# Mutating a minibinder against a bacterial secreted protein

The target, a secreted protein from bacteria: MKHTALIALTLGLLAPLAAHAAQDLPTLYQAFEEAGNSTLSMEELNQTVTFTAVALGVSSNMAGEPLIEAGDDQGNVLARLTSDDEQQAAKLGALEEGAVFTASCTLQFSSGTDYLSFGDCTIK

The starting minibinder: MKLEEAIEEVMEAGEKLAEKYAEKGIPLTFVPEPPIYGEDGNIVYRYEFRHEDEVYAVAVIEVDEDGEVVAVFMRDNLKKN

Structure prediction before any mutation:
């Protein structure tokens, strides 16, 4: 059985079963780029997605609502995260810049942006 | 991307969102708002998704002075239930 650990590469079951479980944010962002910087055709749209990411600081949107920028370990901002739950918003805002974290969020519609938009985030 | 394409995307995204709300017994209607003209020449188009005068989502399309769409997004969950 342990020798079949090598099998991971021969059994196509691994690839299909990587079906959108918890992933890192850069992988989600690559799918976004491949879709033409639009979440419209992504199967994750309006679904809860669990991902790991690097916290890149607190910001605000045009309405003045606080948000967390998240990205990769190179400092590239790949997503903006929000939550309407005060406790979760406080947890998001308490993340230190550079911290690796896991969150579950709803992927929101956006098009033509260089970042993904997530709402209803909960920190894991 | 051009404004017409962005509107088509907003309508399609709105249909997907409407399916979510219809499962809750909340049919949404699409209400275009008058555009807002910014001092920098940008134009902001807003589209509300409503049920019985309550706004459940808003789509925003921002177009720069050259006619290029610079942002398209939707804010959902504006009325929790």

All structures and effects on binding described here were computed, and none was measured.

## Trial 1: K80H

Predicted affinity after K80H turned out about unchanged, and the starting design remained the current lead. Lys80, in the binder's C-terminal loop, had rested against target Asp84 and formed a salt bridge with it. The shorter, mostly neutral histidine made no lasting contact, suggesting that this ion pair contributed little.

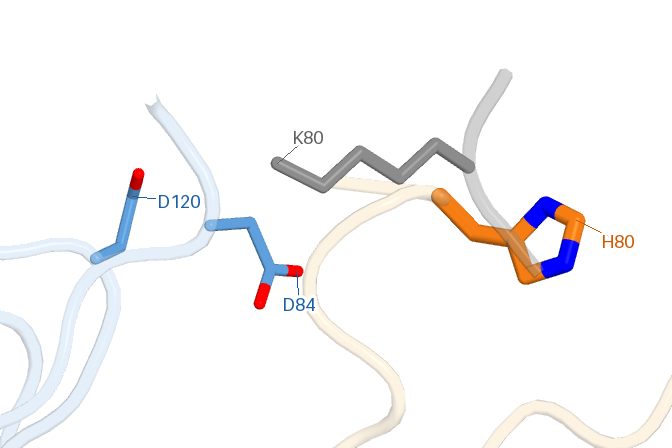
K80H near target Asp84 and Asp120, with the old side chain gray, the new one orange and target residues blue. Dashes in these pictures mark polar contacts in a single prediction; the description keeps to bonds found in a majority of the models.

## Trial 2: R75N

R75N gave a binder likely on par with the current lead and was not kept. Arg75, on the binder's fourth strand, had formed a salt bridge with target Glu65, whereas asparagine only grazed target Gln108. Either the bridge was dispensable, or a new hydrogen bond from binder Asn77 to target Thr82 offset its loss.

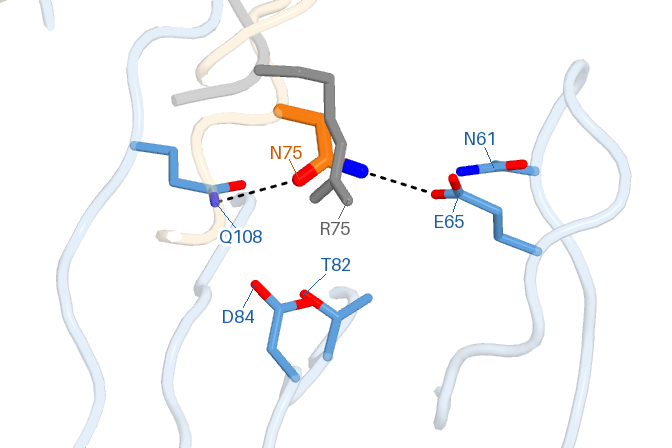
R75N with target Asn61, Glu65, Thr82, Asp84 and Gln108.

## Trial 3: K80V

The prediction classed K80V as affinity-neutral, so lysine stayed. Short, nonpolar valine gave up both the packing and the salt bridge with target Asp84. As with histidine, the binder's tail seemed able to do without them.

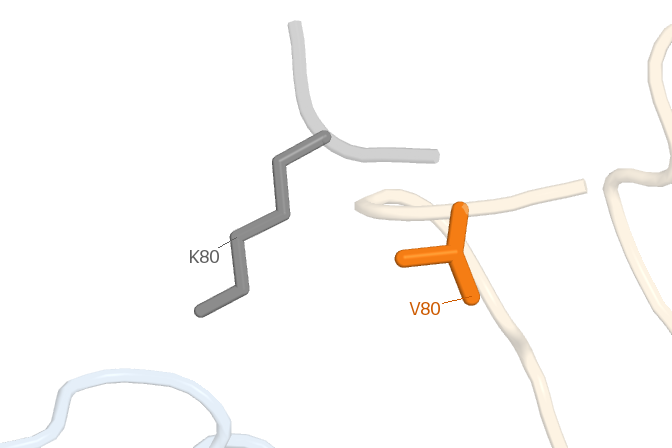
K80V, with the old binder superimposed on the new pose.

## Trial 4: V72L

V72L was flagged as probably indistinguishable from the current lead in predicted binding and was set aside. On the binder's fourth strand, valine and leucine both lay against target Phe109 and Ser111 and shared a main-chain hydrogen bond with Ser111. Neither the extra carbon nor new packing between binder Asn77 and target Asp120 brought an evident benefit.

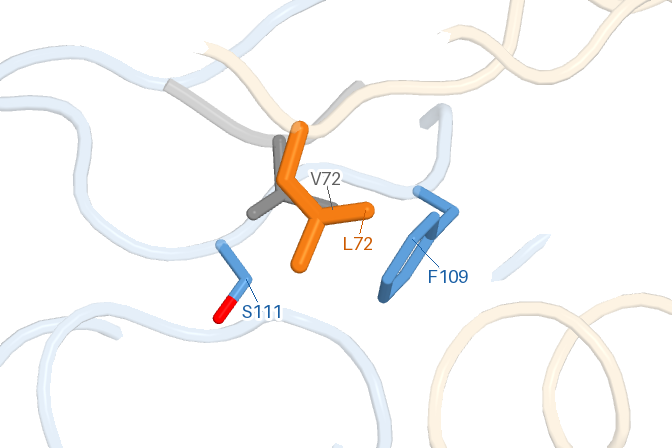
V72L beside target Phe109 and Ser111.

## Trial 5: A13P

For the A13P variant, computed binding was weaker than that of the current lead, and alanine was retained. Ala13, in the binder's first helix, had sat against target Phe109. Proline lacks the amide hydrogen a helix needs and may have distorted this segment, but the mutant could not be placed reliably on the target.

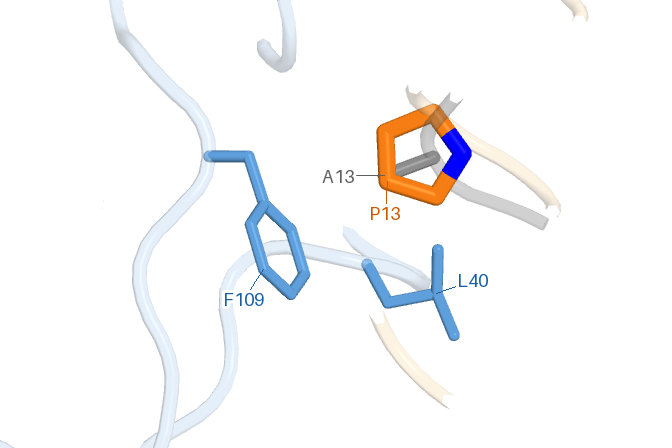
A13P with target Leu40 and Phe109.

## Trial 6: P35T

Modelled affinity following P35T came out far higher, and this design became the current lead. Neither residue at this position, on the binder's first strand, made a persistent contact with the target, so the contacts did not explain the gain. Threonine suits a β-strand and restores a backbone amide hydrogen, so it may have improved the binder's own sheet.

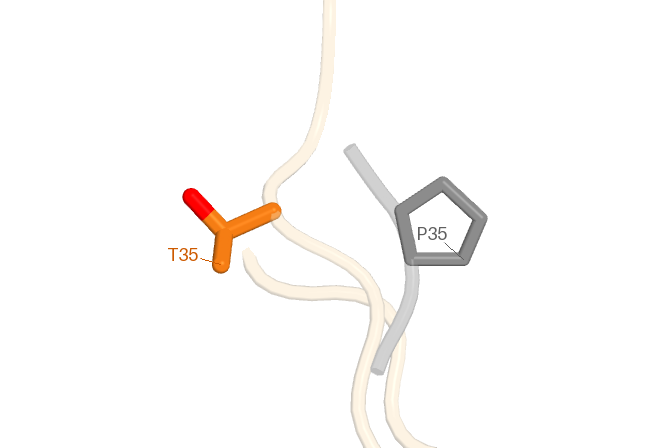
P35T, with the old binder overlaid on the new pose.

## Trial 7: V72A

With V72A, the design was predicted to be a better binder than the current lead, and the mutation was carried forward. Alanine kept the packing against target Phe109 and the main-chain hydrogen bond to Ser111, but no longer pressed against that serine. A smaller side chain may have let the two backbones pair more comfortably. The salt bridge from binder Lys80 to target Asp84, absent in the preceding lead, also returned.

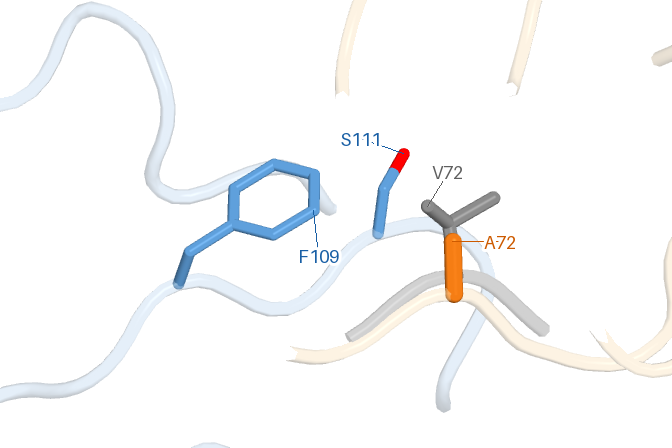
V72A beside target Phe109 and Ser111.

## Trial 8: D76S

The D76S mutant was computed to be affinity-neutral and was not adopted. Asp76, in the loop after the binder's fourth strand, had no regular partner on the target, and serine merely brushed target Gln108. Elsewhere, binder Glu39 settled against target Met62 while binder Lys80 lost its salt bridge, with no apparent net effect.

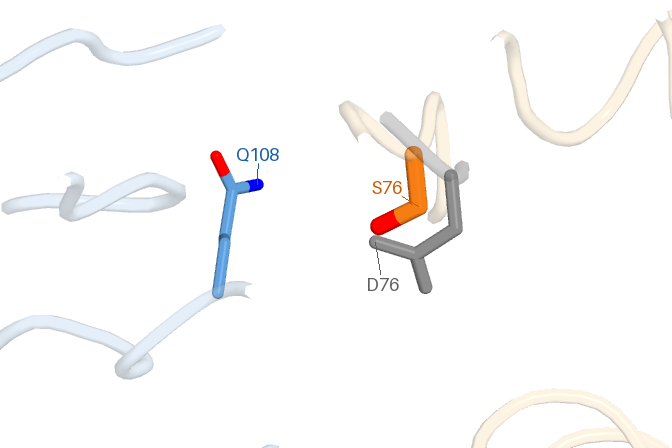
D76S near target Gln108.

## Trial 9: E9Y, K20L, E39R and F73I

Together, E9Y, K20L, E39R and F73I were flagged as far looser in predicted binding than the current lead and were discarded. In the binder's first helix, Glu9 had touched target Leu40 and Phe109 and hydrogen-bonded to Ser111; tyrosine kept only the Leu40 contact. Binder Leu20 lay against target Asn46 but could not replace lysine's hydrogen bond to its backbone. On the binder's strands, Arg39 leaned on target Met62, and position 73 exchanged target Ser110 for Thr113. The lost hydrogen bonds were a plausible cause, though no mutation was isolated.

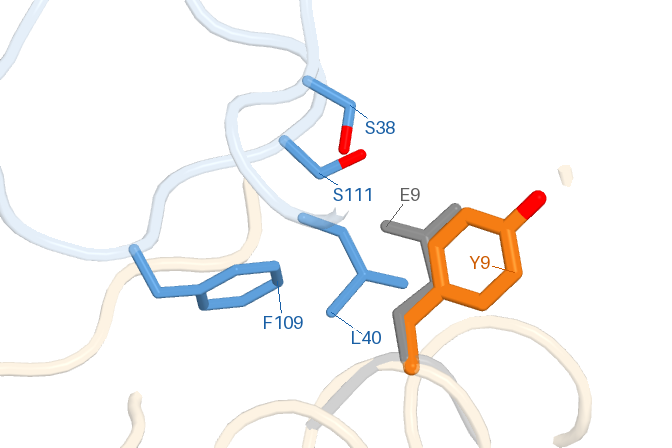
E9Y with target Ser38, Leu40, Phe109 and Ser111.

## Trial 10: E8K

The E8K variant was expected to bind on par with the current lead and was not kept. Neither glutamate nor lysine at this helical position engaged the target, which probably explained why reversing the charge was tolerated. Binder Glu9 gained a hydrogen bond to target Ser38, and binder Lys80 stopped packing against target Asp84.

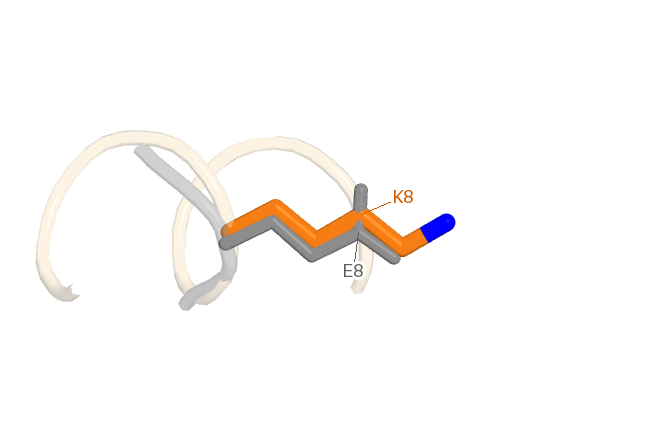
E8K in the binder.

## Trial 11: M1L, V70N, A72I and K80N

After M1L, V70N, A72I and K80N, predicted affinity turned out lower, and the current lead stood. Binder Leu1 lost a glancing contact with target Ser111, Asn70 skimmed target Gly112 as valine had, and Asn80 let go of target Asp84. Binder Ile72 kept alanine's contacts but again put a branched side chain against target Ser111. That may have undone the benefit of V72A, although the other mutations could have contributed.

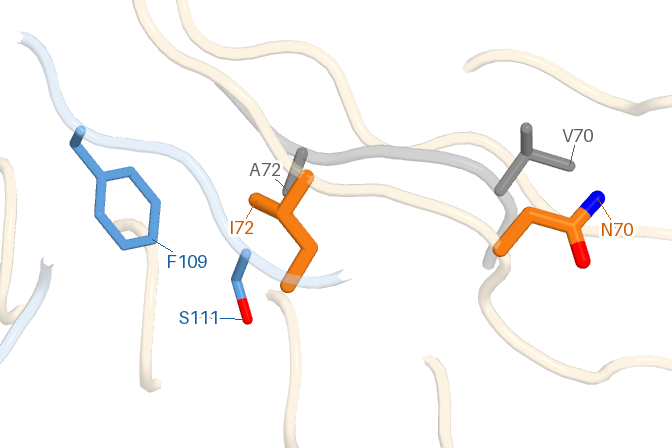
A72I and V70N with target Phe109 and Ser111.

## Trial 12: E39N

E39N left the binder level with the current lead in predicted affinity, so glutamate stayed. Asparagine on the binder's first strand lost a faint contact with target Met62, and binder Lys80 lost its salt bridge with target Asp84. Neither interaction appeared to bear much load.

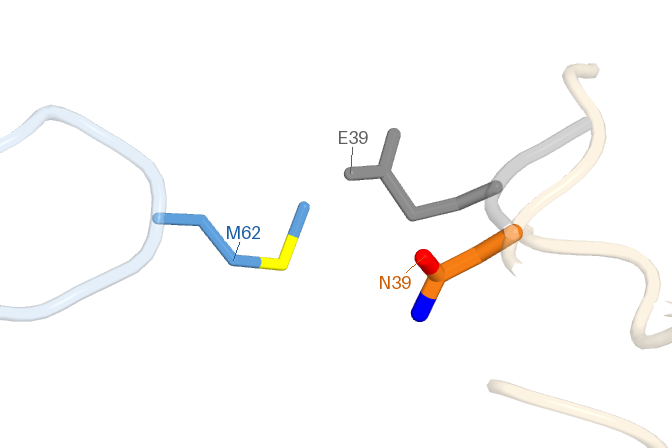
E39N near target Met62.

## Trial 13: M74K

M74K was classed as strongly affinity-reducing in the prediction and was rejected. Met74, on the binder's fourth strand, had both packed against target Phe109 and hydrogen-bonded to it through the main chain. Lysine only grazed target Gln108, and the binder shifted: its Ala72 and Phe73 lost their hold on target residues 109 to 111, while its Glu62 met target Met62. The cost of burying a charge in methionine's nonpolar site probably disrupted the backbone pairing.

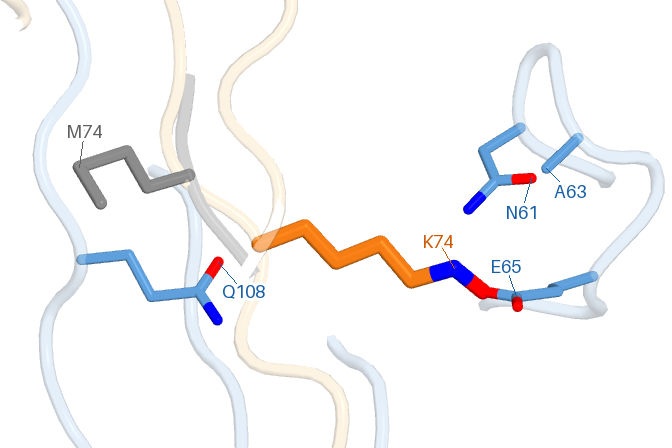
M74K with target Asn61, Ala63, Glu65 and Gln108, the old binder superimposed on the new pose.

## Trial 14: K20R, A72I, M74I and R75K

The combination of K20R, A72I, M74I and R75K was predicted to bind far more loosely than the current lead and was dropped. The contacts offered little explanation. Binder Arg20 kept the hydrogen bond to target Asn46 and added packing, Lys75 formed a salt bridge with target Glu65, and both isoleucines preserved the backbone pairing. Two β-branched side chains may have fitted poorly around target Phe109, but neither was tested alone.

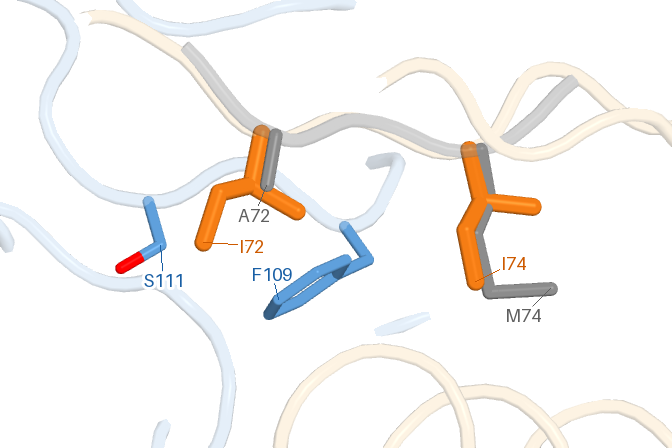
A72I and M74I beside target Phe109 and Ser111.

## Trial 15: E9F

For the E9F variant, modelled binding was far weaker than that of the current lead, which was retained. Binder Glu9 had lain against target Leu40 and Phe109 while hydrogen-bonding to Ser111. A phenyl ring is bulkier and cannot make that bond. Either could have mattered, but the mutant's placement was too uncertain to tell.

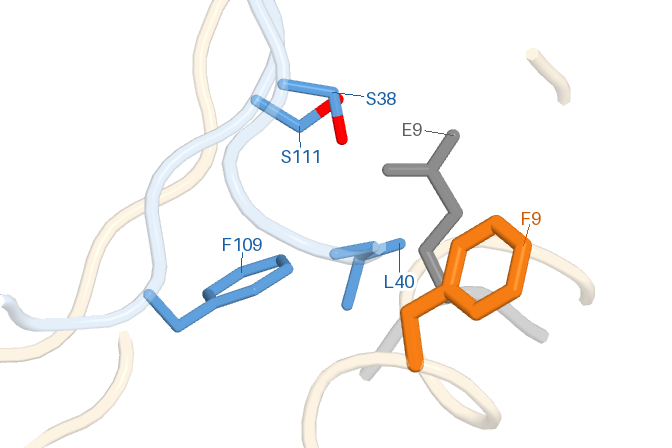
E9F with target Ser38, Leu40, Phe109 and Ser111.

## Trial 16: K80R

Computed affinity following K80R was essentially unchanged, and lysine stayed. Arginine preserved the positive charge and reproduced both the packing and the salt bridge with target Asp84, offering nothing new.

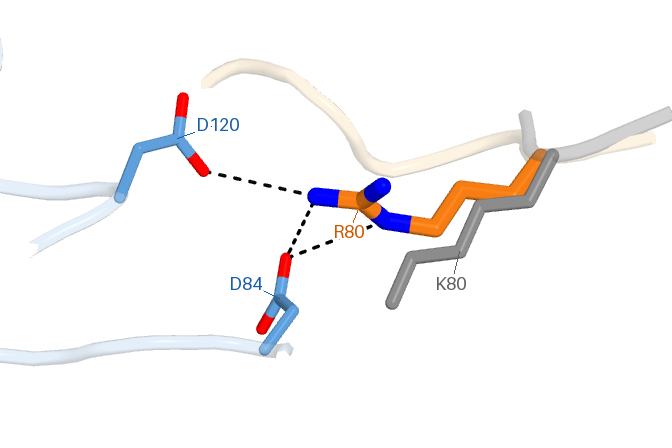
K80R near target Asp84 and Asp120.

## Trial 17: E9L, A13L, E62F and M74D

E9L, A13L, E62F and M74D gave what was predicted to be a far poorer binder than the current lead, and none was kept. The binder sat differently, with its Leu9 and Leu13 disengaged and Phe62, on its third strand, against target Leu40 and Leu45. Binder Asp74 lost the main-chain hydrogen bond and only brushed target Gln108, Phe109 and Ser117. A charge at position 74 again accompanied a changed pose, though the helix mutations may have been just as damaging.

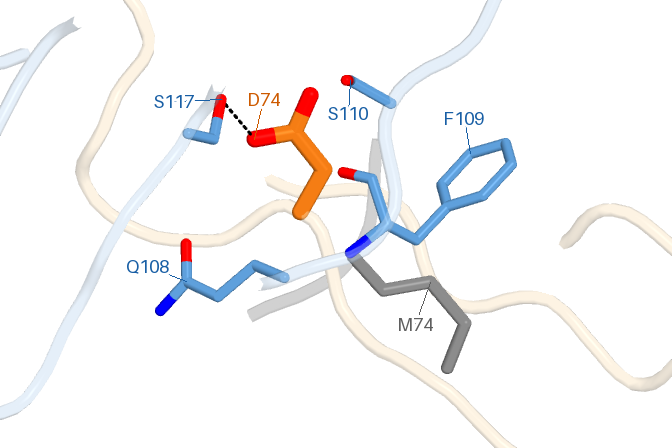
M74D with target Gln108, Phe109, Ser110 and Ser117.

## Trial 18: V10W, E62R, A71Y and M74F

The mutant carrying V10W, E62R, A71Y and M74F was computed to be strongly affinity-reducing and was discarded. Binder Trp10 and Arg62 lost marginal contacts, while Tyr71 lay against target Gly112 and Thr113. Binder Phe74 kept methionine's contacts with target Phe109, but Ala72 lost its own, hinting that the added aromatic bulk crowded this patch. The binder's Lys80 salt bridge also went, and new hydrogen bonds to target Ser38 and Gln108 did not rescue the design.

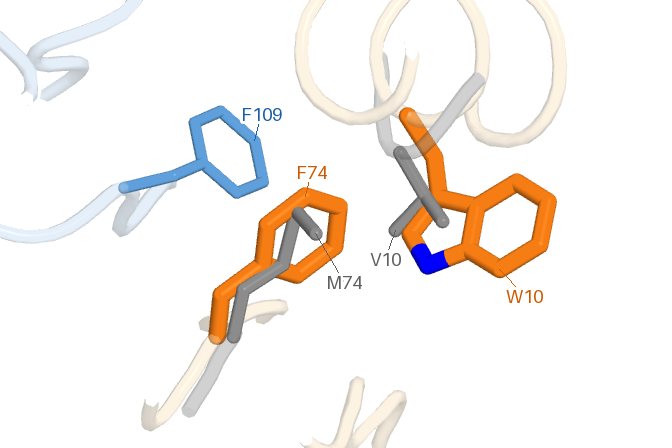
M74F and V10W around target Phe109.

## Trial 19: V44Y, A71S, F73S and D76S

V44Y, A71S, F73S and D76S together were flagged as tighter in predicted binding than the current lead, and all were kept. Tyr44, on the binder's second strand, had no steady partner on the target. Binder Ser71 skimmed target residues 111 to 113, and Ser73 rested on target Ser110 as phenylalanine had.

The larger change was in the binder's tail. Ser76 made a backbone hydrogen bond to target Gln108, Leu78 packed against target Asn46, and both Leu78 and Lys79 hydrogen-bonded with target Asp120. In exchange, binder Asn77 lost its bond to Asp120, and Lys80 left target Asp84. This reseating may explain the gain. D76S alone had been neutral, so at least one of the other mutations was presumably needed.

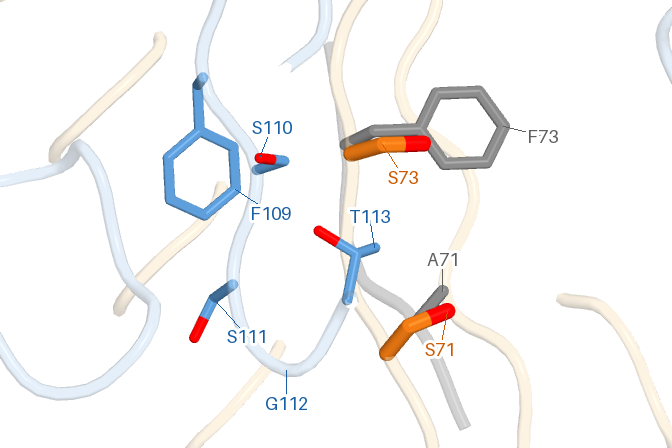
F73S and A71S with target Phe109, Ser110, Ser111, Gly112 and Thr113.

## The final design

The best design carried P35T, V44Y, A71S, V72A, F73S and D76S. It was predicted to bind far better than the start, with a confidently modelled interface.

Its sequence: MKLEEAIEEVMEAGEKLAEKYAEKGIPLTFVPEPTIYGEDGNIYYRYEFRHEDEVYAVAVIEVDEDGEVVSASMRSNLKKN

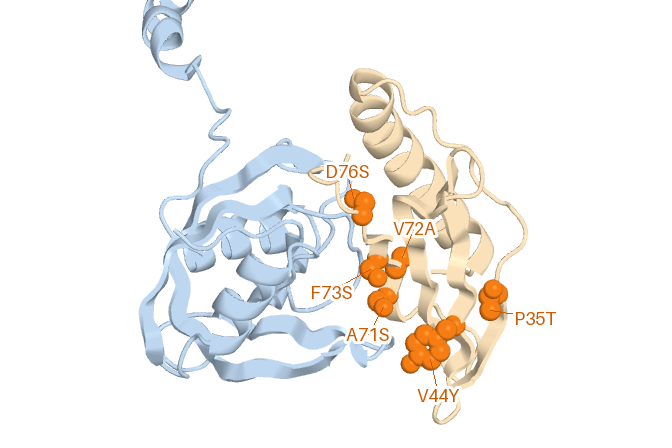
The final complex, with the target pale blue, the binder pale orange and side chains that differ from the start as orange spheres.

## What this target wants from a binder

The predictions favored a binder strand paired with the backbone of target Phe109 and Ser111, through binder positions 74 and 72. Methionine suited position 74: lysine alone was very costly, and isoleucine, aspartate and phenylalanine appeared only in much poorer combinations. At 72, alanine outperformed valine, while leucine offered no gain. Serines were accommodated at 71 and 73.

On the binder's first helix, the favored design covered target Leu40 and Phe109 with Glu9, Glu12 and Ala13, while Lys16 hydrogen-bonded to the Leu40 backbone and Leu17 met target Asn46. Position 9 seemed to need a side chain that could both pack and hydrogen-bond to target Ser111. The predictions argued against large hydrophobic residues there and against proline at 13.

The binder's salt bridges from Arg75 and Lys80 looked optional, and the best design held its tail largely through hydrogen bonds to target Asp84, Gln108 and Asp120. Away from the interface, the predictions strongly favored threonine over proline at binder position 35, suggesting that the supporting sheet deserves as much care as the contacts.